# Side-chain replacements in a minibinder against Ap4A hydrolase

The site on diadenosine tetraphosphate (Ap4A) hydrolase from Lactobacillaceae poses a mixed chemical problem. A binder must cover nonpolar side chains while also satisfying a strand's backbone, nearby charges and the polar groups of a helix.

Target sequence: MEKAACVFCQRKNIKIVLENELAVAFWDSHPVNKGHLLIIPKAHKVTYFDLSDAELLAINALSRQGKALIDQTFSPAGYNVGFNVGHYGGQTVMHCHCHLIPRYIDDDPHPAGGIRKLLPNGGEI

Starting minibinder, 85 residues: MSLFSFFSKQFEEFLAHFNPKLLERLSGDEALKEMLELLRRFIPGATMKVSEEFVTFFDANGEPIAAMSKSTFKRYAEEIRRARQ

Modelled complex:
């Protein structure tokens, strides 16, 4: 189901770069690194936990295609892949979106820990 | 603003003149040469990388202009041509 107030449901303003039956992917308009890709269900689902199994598989398929496209275009050195869930998980658009974030040599002087660095002491390993 | 959130005017001109049926021919050297020559008419010095699934376009400085699946590229080319009819 589409929702008229949702910016991700307003597909006319999104340049889709990858698509399958249940999902689309497009470049983040405010990327944290070049090649930052967003992958969303076509139906308006609020969080990762609201996805059907079919939607989850469709998003996963586009994440793999997205990696291949980004590898070919930007040649990154690594990736972070994930979802923010709910306000306190950092979600700001209430239409579920997977972040596929390419990482580059020296974009962080201390890369170890990755997603663990979301909290003050999370990057210590 | 993302690098690929919007097409530049020059890239839109390329799309408007591009025949999407060229992508249906297998990766023949003549089809790729024709596509590159057209691209360079609107974006001098541009290059491209065409793989089995994707098309990626670069400006004269090697910076990516656009990157997407072939099916998505074909759809945009068709849409822009129709919008200019």
């Amino acid at each position: 189901m589409e929702k008229a107030a949702c910016v991700f449901c307003q597909r006319k303003n999104i340049k889709i770069v990858l698509e399958n039956e249940l999902a689309v992917a497009f470049w983040d308009s405010h990327p944290v690194n070049k090649g930052h890709l967003l992958i969303i269900p076509k139906a308006h689902k609020v969080t990762y936990f609201d996805l059907s199994d079919a939607e989850l598989l469709a998003i996963n398929a586009l994440s793999r295609q997205g990696k291949a496209l980004i590898d070919q275009t930007f040649s990154p050195a690594g990736y972070n892949v994930g979802f923010n869930v709910g306000h306190y998980g950092g979600q700001t658009v209430m239409h579920c979106h997977c972040h596929l974030i390419p990482r580059y040599i020296d974009d962080d002087p201390h890369p170890a820990g990755g997603i663990r660095k979301l909290l003050p002491n999370g990057g210590e390993i | 603003m993302s690098l690929f959130s919007f097409f530049s005017k020059q890239f839109e001109e390329f799309l408007a003149h591009f025949n999407p049926k060229l992508l249906e021919r297998l990766s023949g050297d003549e089809a790729l040469k024709e596509m590159l020559e057209l691209l360079r008419r609107f974006i001098p010095g541009a290059t491209m990388k065409v793989s089995e699934e994707f098309v990626t376009f670069f400006d004269a400085n090697g910076e990516p202009i656009a990157a997407m699946s072939k099916s998505t590229f074909k759809r945009y080319a068709e849409e822009i041509r129709r919008a200019r009819q």

All structures and binding effects described here are predictions, and none has been measured.

At the start, the binder's third strand pairs with the target backbone, binder S69 to target V17. Its second strand faces the target helix bearing L69, Q72 and T73, and its fourth helix lies beside target K15 to E19. Each variant is made from and compared with the reference, the best design up to that point. Replacements are always in the binder.

## T72→M

T72→M, in the fourth helix, is predicted to be helpful. Threonine touches target V17, whereas methionine reaches both I16 and V17. The longer, nonpolar side chain probably covers this hydrophobic patch more fully, although binder F54 loses contact with target Q72. This variant becomes the reference.

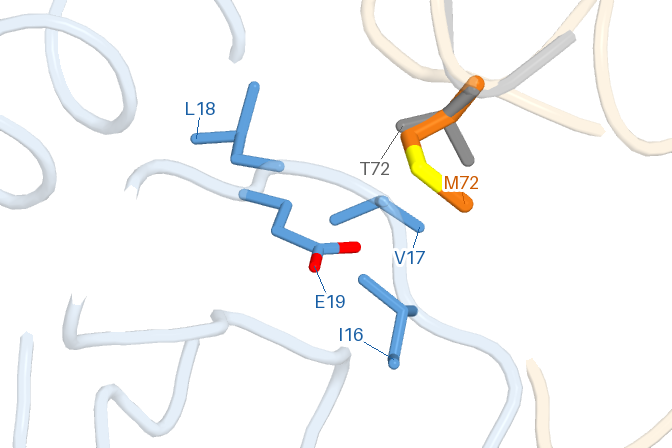
T72→M near target I16, V17, L18 and E19, with the old side chain gray, the new one orange and target residues blue. These views use one predicted model apiece and draw its polar contacts as dashes; the discussion ignores those that don't recur across predictions.

## K49→T + S51→H

With K49→T + S51→H in the first strand, the modelled interaction gets weaker. Binder K49 lies against target Q72 and hydrogen-bonds to it through the backbone, while threonine makes no lasting contact. H51 retains serine's hydrogen bond to Q72, but binder T56 loses its own. Disruption around this target amide may explain the result, though neither replacement can be singled out.

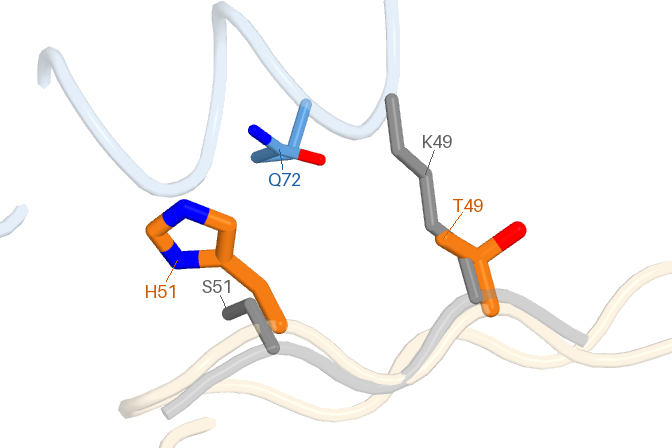
K49→T + S51→H beside target Q72.

## T56→H

The second-strand replacement T56→H is predicted to be harmful. Threonine hydrogen-bonds to target Q72 and T73; histidine touches both but bonds only to T73. Binder K49 also lets go of Q72, and binder A67 loses its backbone hydrogen bond to target W27. The ring may be too bulky for the sheet to sit closely against the target.

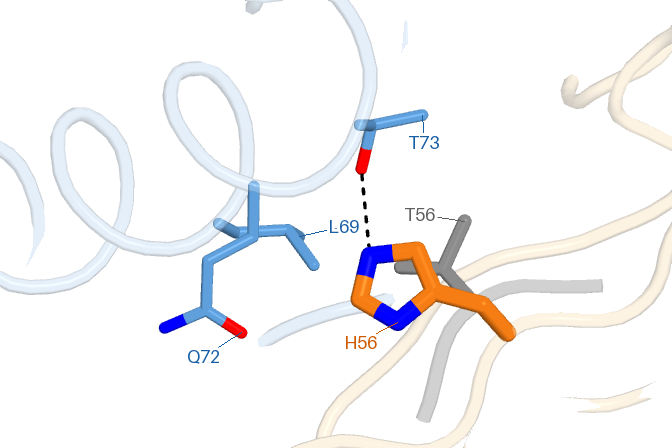
T56→H with target L69, Q72 and T73.

## F54→T

F54→T, also in the second strand, leaves the modelled interaction about the same, and the reference stands. Phenylalanine spans target L18, Q65, A68 and L69. Threonine keeps only L69 but adds a hydrogen bond to target Q72, and binder A67 now meets L69 too. These gains may offset the lost nonpolar surface, suggesting that the ring is dispensable.

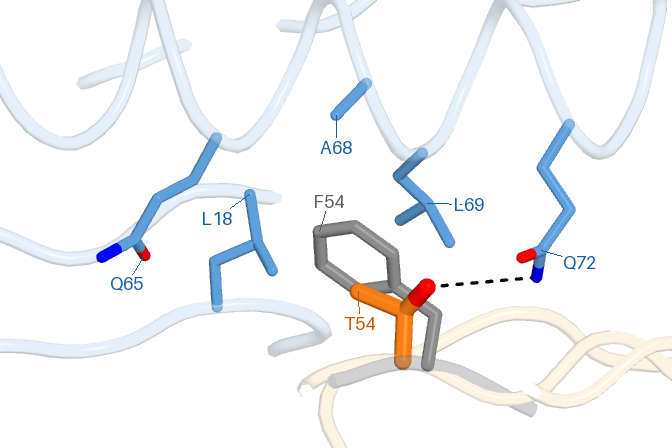
F54→T among target L18, Q65, A68, L69 and Q72.

## M72→I

In the fourth helix, M72→I is predicted to be harmless but brings no gain, so methionine stays. Isoleucine preserves the contacts with target I16 and V17 and adds L18. Either hydrophobic side chain seems to cover the patch adequately.

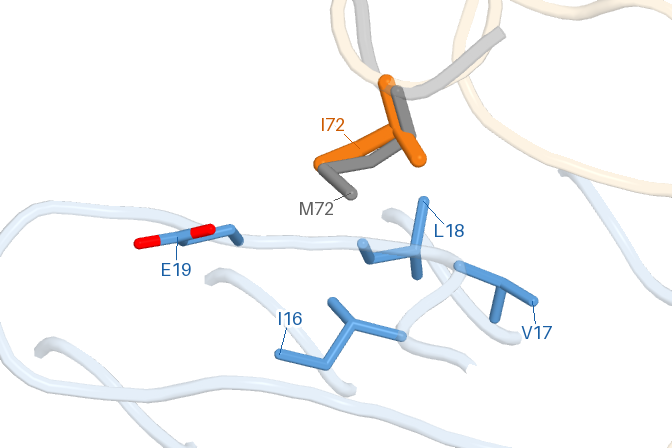
M72→I beside target I16, V17, L18 and E19.

## F4→D + P64→Q

The loop replacements F4→D + P64→Q weaken the modelled interaction. Binder F4 only grazes target K15 and W27, and aspartate finds no stable partner. Glutamine, like proline, rests against target T73 and F74. Binder F6 gains contacts with target N13 to K15, but binder A67 loses its bond to target W27 and binder Y76 parts from K15. Rearranged loops could be responsible, through either replacement or both.

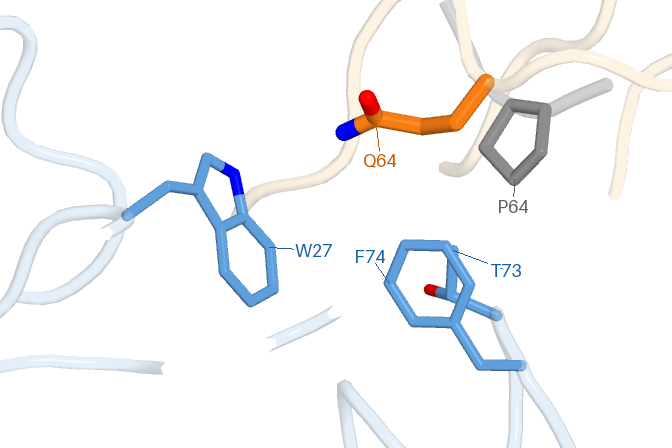
P64→Q with target W27, T73 and F74.

## F58→S + Y76→I

F58→S + Y76→I, in the second strand and fourth helix, is predicted to be harmful. Serine gives up phenylalanine's faint contact with target Q72 and T73. Tyrosine lies along target K15 and hydrogen-bonds to the I16 backbone, whereas isoleucine has no hydroxyl and merely brushes I16. That loss is a plausible cause, but removing binder F58 might also loosen the fold.

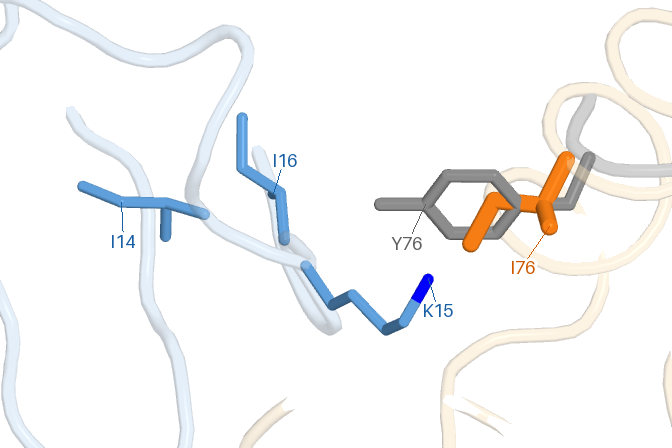
Y76→I near target I14, K15 and I16.

## T56→L + M68→K

The modelled interaction gets much weaker with T56→L + M68→K, in the second and third strands. Leucine touches target Q72 but cannot make threonine's side-chain hydrogen bonds to Q72 and T73, and binder K49 disengages from Q72. Lysine exchanges methionine's nonpolar contact with target V17 for a hydrogen bond to the I16 backbone. Both positions appear chemically mismatched, with a hydrocarbon facing polar groups and a charge beside a hydrophobic patch.

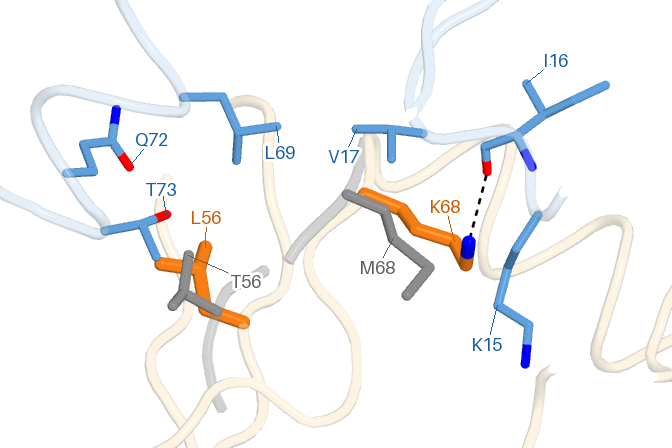
T56→L + M68→K with target K15, I16, V17, L69, Q72 and T73.

## Y76→K

On its own, Y76→K is predicted to be harmful. Lysine only skims target K15 and I16, losing tyrosine's close contact with the former and its hydrogen bond to the latter's backbone. Repulsion from K15 may contribute, but loss of the ring and hydroxyl would also account for the earlier isoleucine variant.

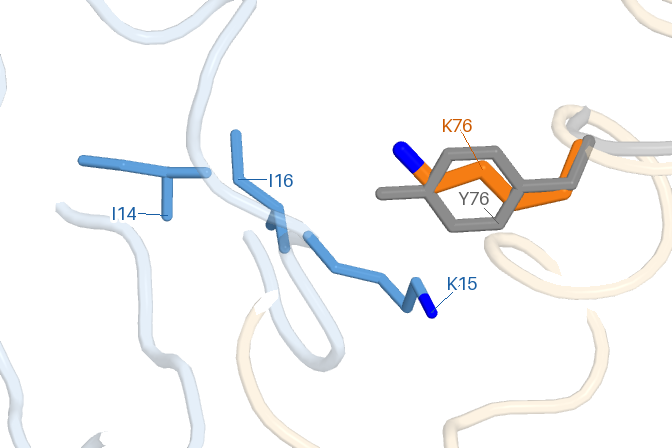
Y76→K near target I14, K15 and I16.

## S5→D + M72→I

S5→D + M72→I is predicted to be neutral and is not carried forward. In the binder's N-terminal loop, aspartate drops serine's marginal contacts with target K15 and S29. Isoleucine again adds target L18 to I16 and V17. Since M72→I alone is also neutral, the serine seems to contribute little in this reference.

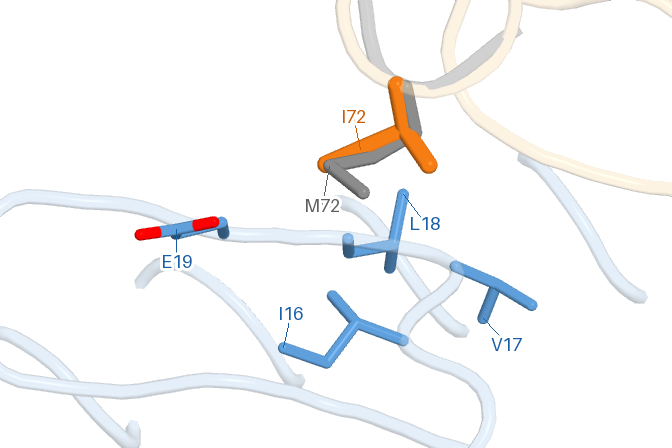
M72→I with target I16, V17, L18 and E19.

## T56→Q + M68→W

T56→Q + M68→W is predicted to be very harmful. Glutamine still hydrogen-bonds to target T73 and to the backbone of Q72, and tryptophan maintains methionine's contact with target V17. However, binder K49 loses target Q72, and binder F54 loses target L18. Added bulk on these neighbouring strands may shift the sheet, so hydrogen-bonding ability alone seems insufficient.

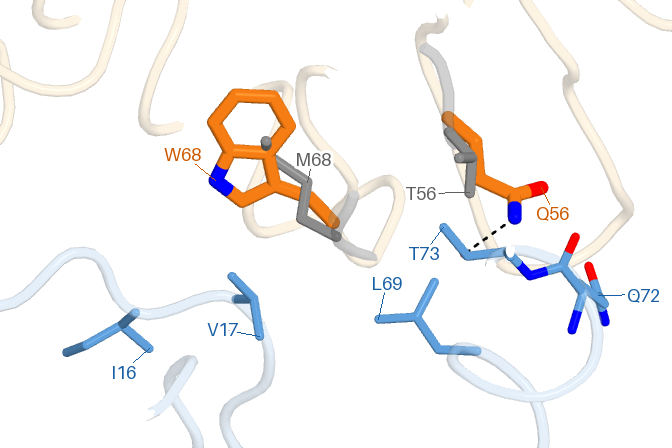
T56→Q + M68→W among target I16, V17, L69, Q72 and T73.

## F54→L + T56→S

With F54→L + T56→S in the second strand, the modelled interaction gets stronger. Leucine keeps target A68 and L69 while giving up L18 and Q65. Serine preserves threonine's hydrogen bonds to target Q72 and T73 and now fits against both. Binder A67 gains target L69 but loses its bond to W27. Smaller side chains may let the sheet settle closer to the target helix. Both replacements join M72 in the new reference.

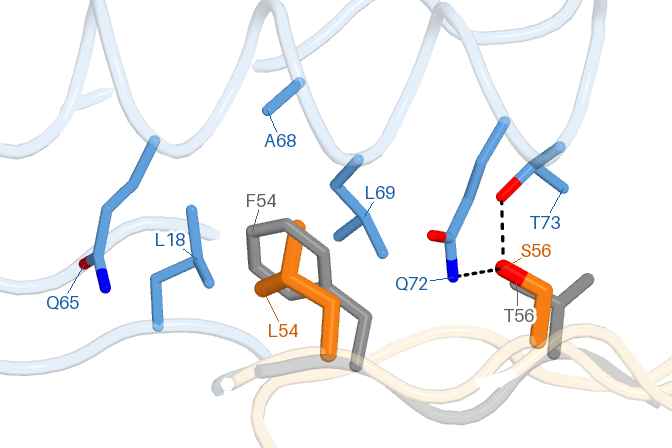
F54→L + T56→S with target L18, Q65, A68, L69, Q72 and T73.

## S56→F

S56→F is predicted to be severely harmful. The variant cannot be placed reliably on the target, so its contacts are unknown. Phenylalanine removes the hydroxyl that bonds to target Q72 and T73, and its ring probably crowds that helix, consistent with the other variants that enlarge this position.

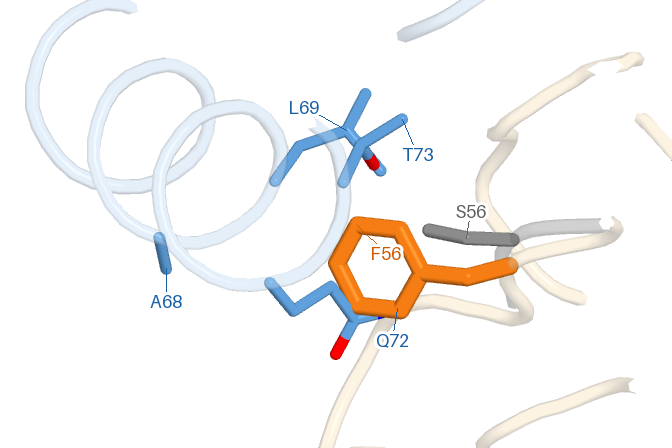
S56→F, laid onto the earlier design's pose, with target A68, L69, Q72 and T73.

## S5→N + E53→Q

The modelled interaction is essentially unchanged by the loop replacements S5→N + E53→Q, and neither is kept. Asparagine turns serine's glancing contact with target S29 into a steadier one, without evident benefit. Binder position 53 has no persistent target partner as either glutamate or glutamine, which may be why its charge appears unimportant.

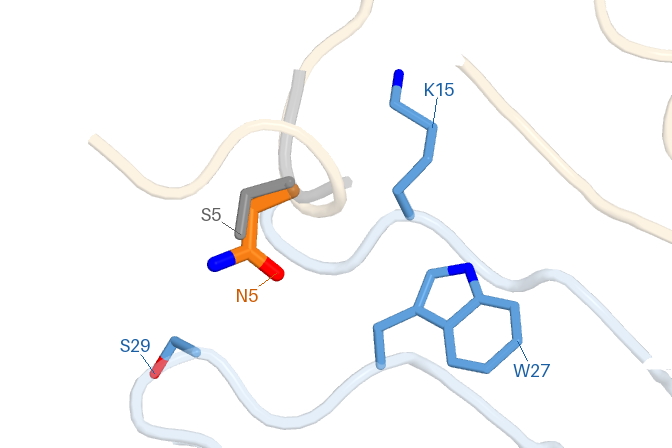
S5→N near target K15, W27 and S29.

## F7→W

F7→W, in the N-terminal loop, is predicted to make no appreciable difference, so phenylalanine remains. Either ring rests against target K15, and the larger one finds no new partner. Binder Y76 loses contact with K15 and binder S56 sits less closely against target Q72, apparently at little net cost.

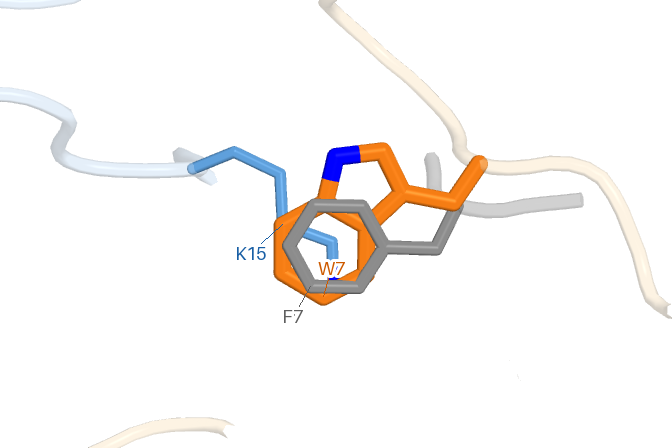
F7→W beside target K15.

## T47→S + L54→F

T47→S + L54→F is predicted to be harmless, with no gain, and the reference is retained. Position 47, in the binder's first strand, makes no sustained target contact in either form. The restored phenylalanine regains target L18 and Q65 alongside A68 and L69. This tolerance suggests that the earlier gain from F54→L + T56→S owes more to serine, provided T47→S has no effect of its own.

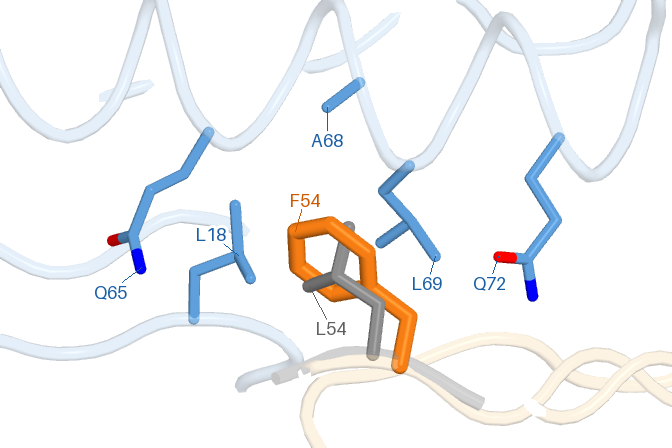
L54→F among target L18, Q65, A68, L69 and Q72.

## L3→N + L23→V

L3→N + L23→V, in the N-terminal loop and second helix, is predicted to be helpful. Neither leucine engages the target steadily in the reference; valine does not either, and asparagine only grazes target S29. Elsewhere, binder S5 settles against target W27 and S29, and binder A67 recovers its backbone hydrogen bond to W27. The effect seems indirect, and the contacts do not reveal which replacement causes it. Both are carried forward.

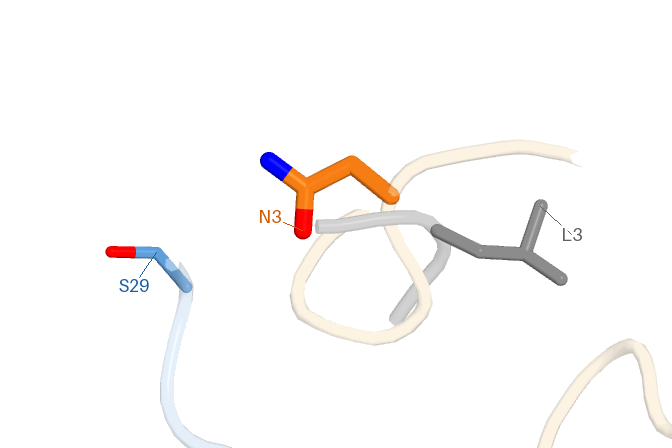
L3→N beside target S29.

## L3→N + L23→V + F54→L + T56→S + T72→M

The best design overall combines these replacements. Its modelled interaction is much stronger than that of the starting design, and its interface is predicted with confidence.

Final sequence: MSNFSFFSKQFEEFLAHFNPKLVERLSGDEALKEMLELLRRFIPGATMKVSEELVSFFDANGEPIAAMSKSMFKRYAEEIRRARQ

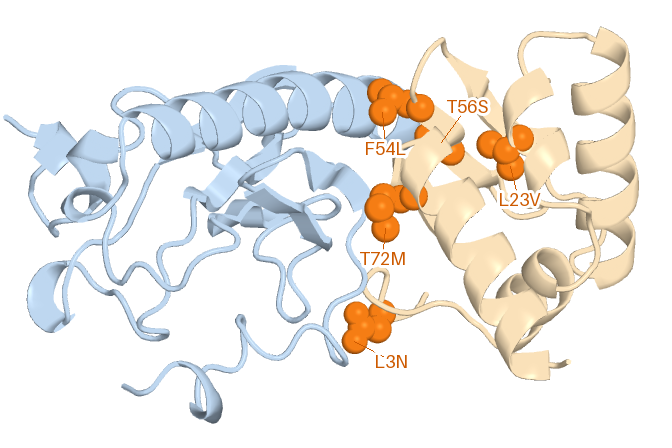
The whole final complex, with the target pale blue, the binder pale orange and side chains that differ from the start as orange spheres.

Against the target helix, the predictions favor a small hydroxyl side chain at binder position 56, preferably serine, bonded to target Q72 and T73. Binder K49 and S51 complete the polar network around Q72. Binder position 54 is more permissive, with leucine, phenylalanine and threonine all reaching target L69.

Along the target strand, binder S69 supplies backbone pairing and binder R75 forms a salt bridge with target E19, though neither is tested by replacement. The predictions favor methionine or isoleucine at binder position 72 over target I16 and V17, with methionine retained at 68. They also favor tyrosine at binder position 76, which can lie along target K15 while bonding to the I16 backbone. Binder F4, S5 and P64 cover the region around target W27 and F74.

The changes to avoid are larger side chains at binder position 56 and loss of the tyrosine at 76. Lysine or tryptophan at 68, and the pairs K49→T + S51→H and F4→D + P64→Q, also appear unfavorable in the predictions, although none of these replacements is tested alone.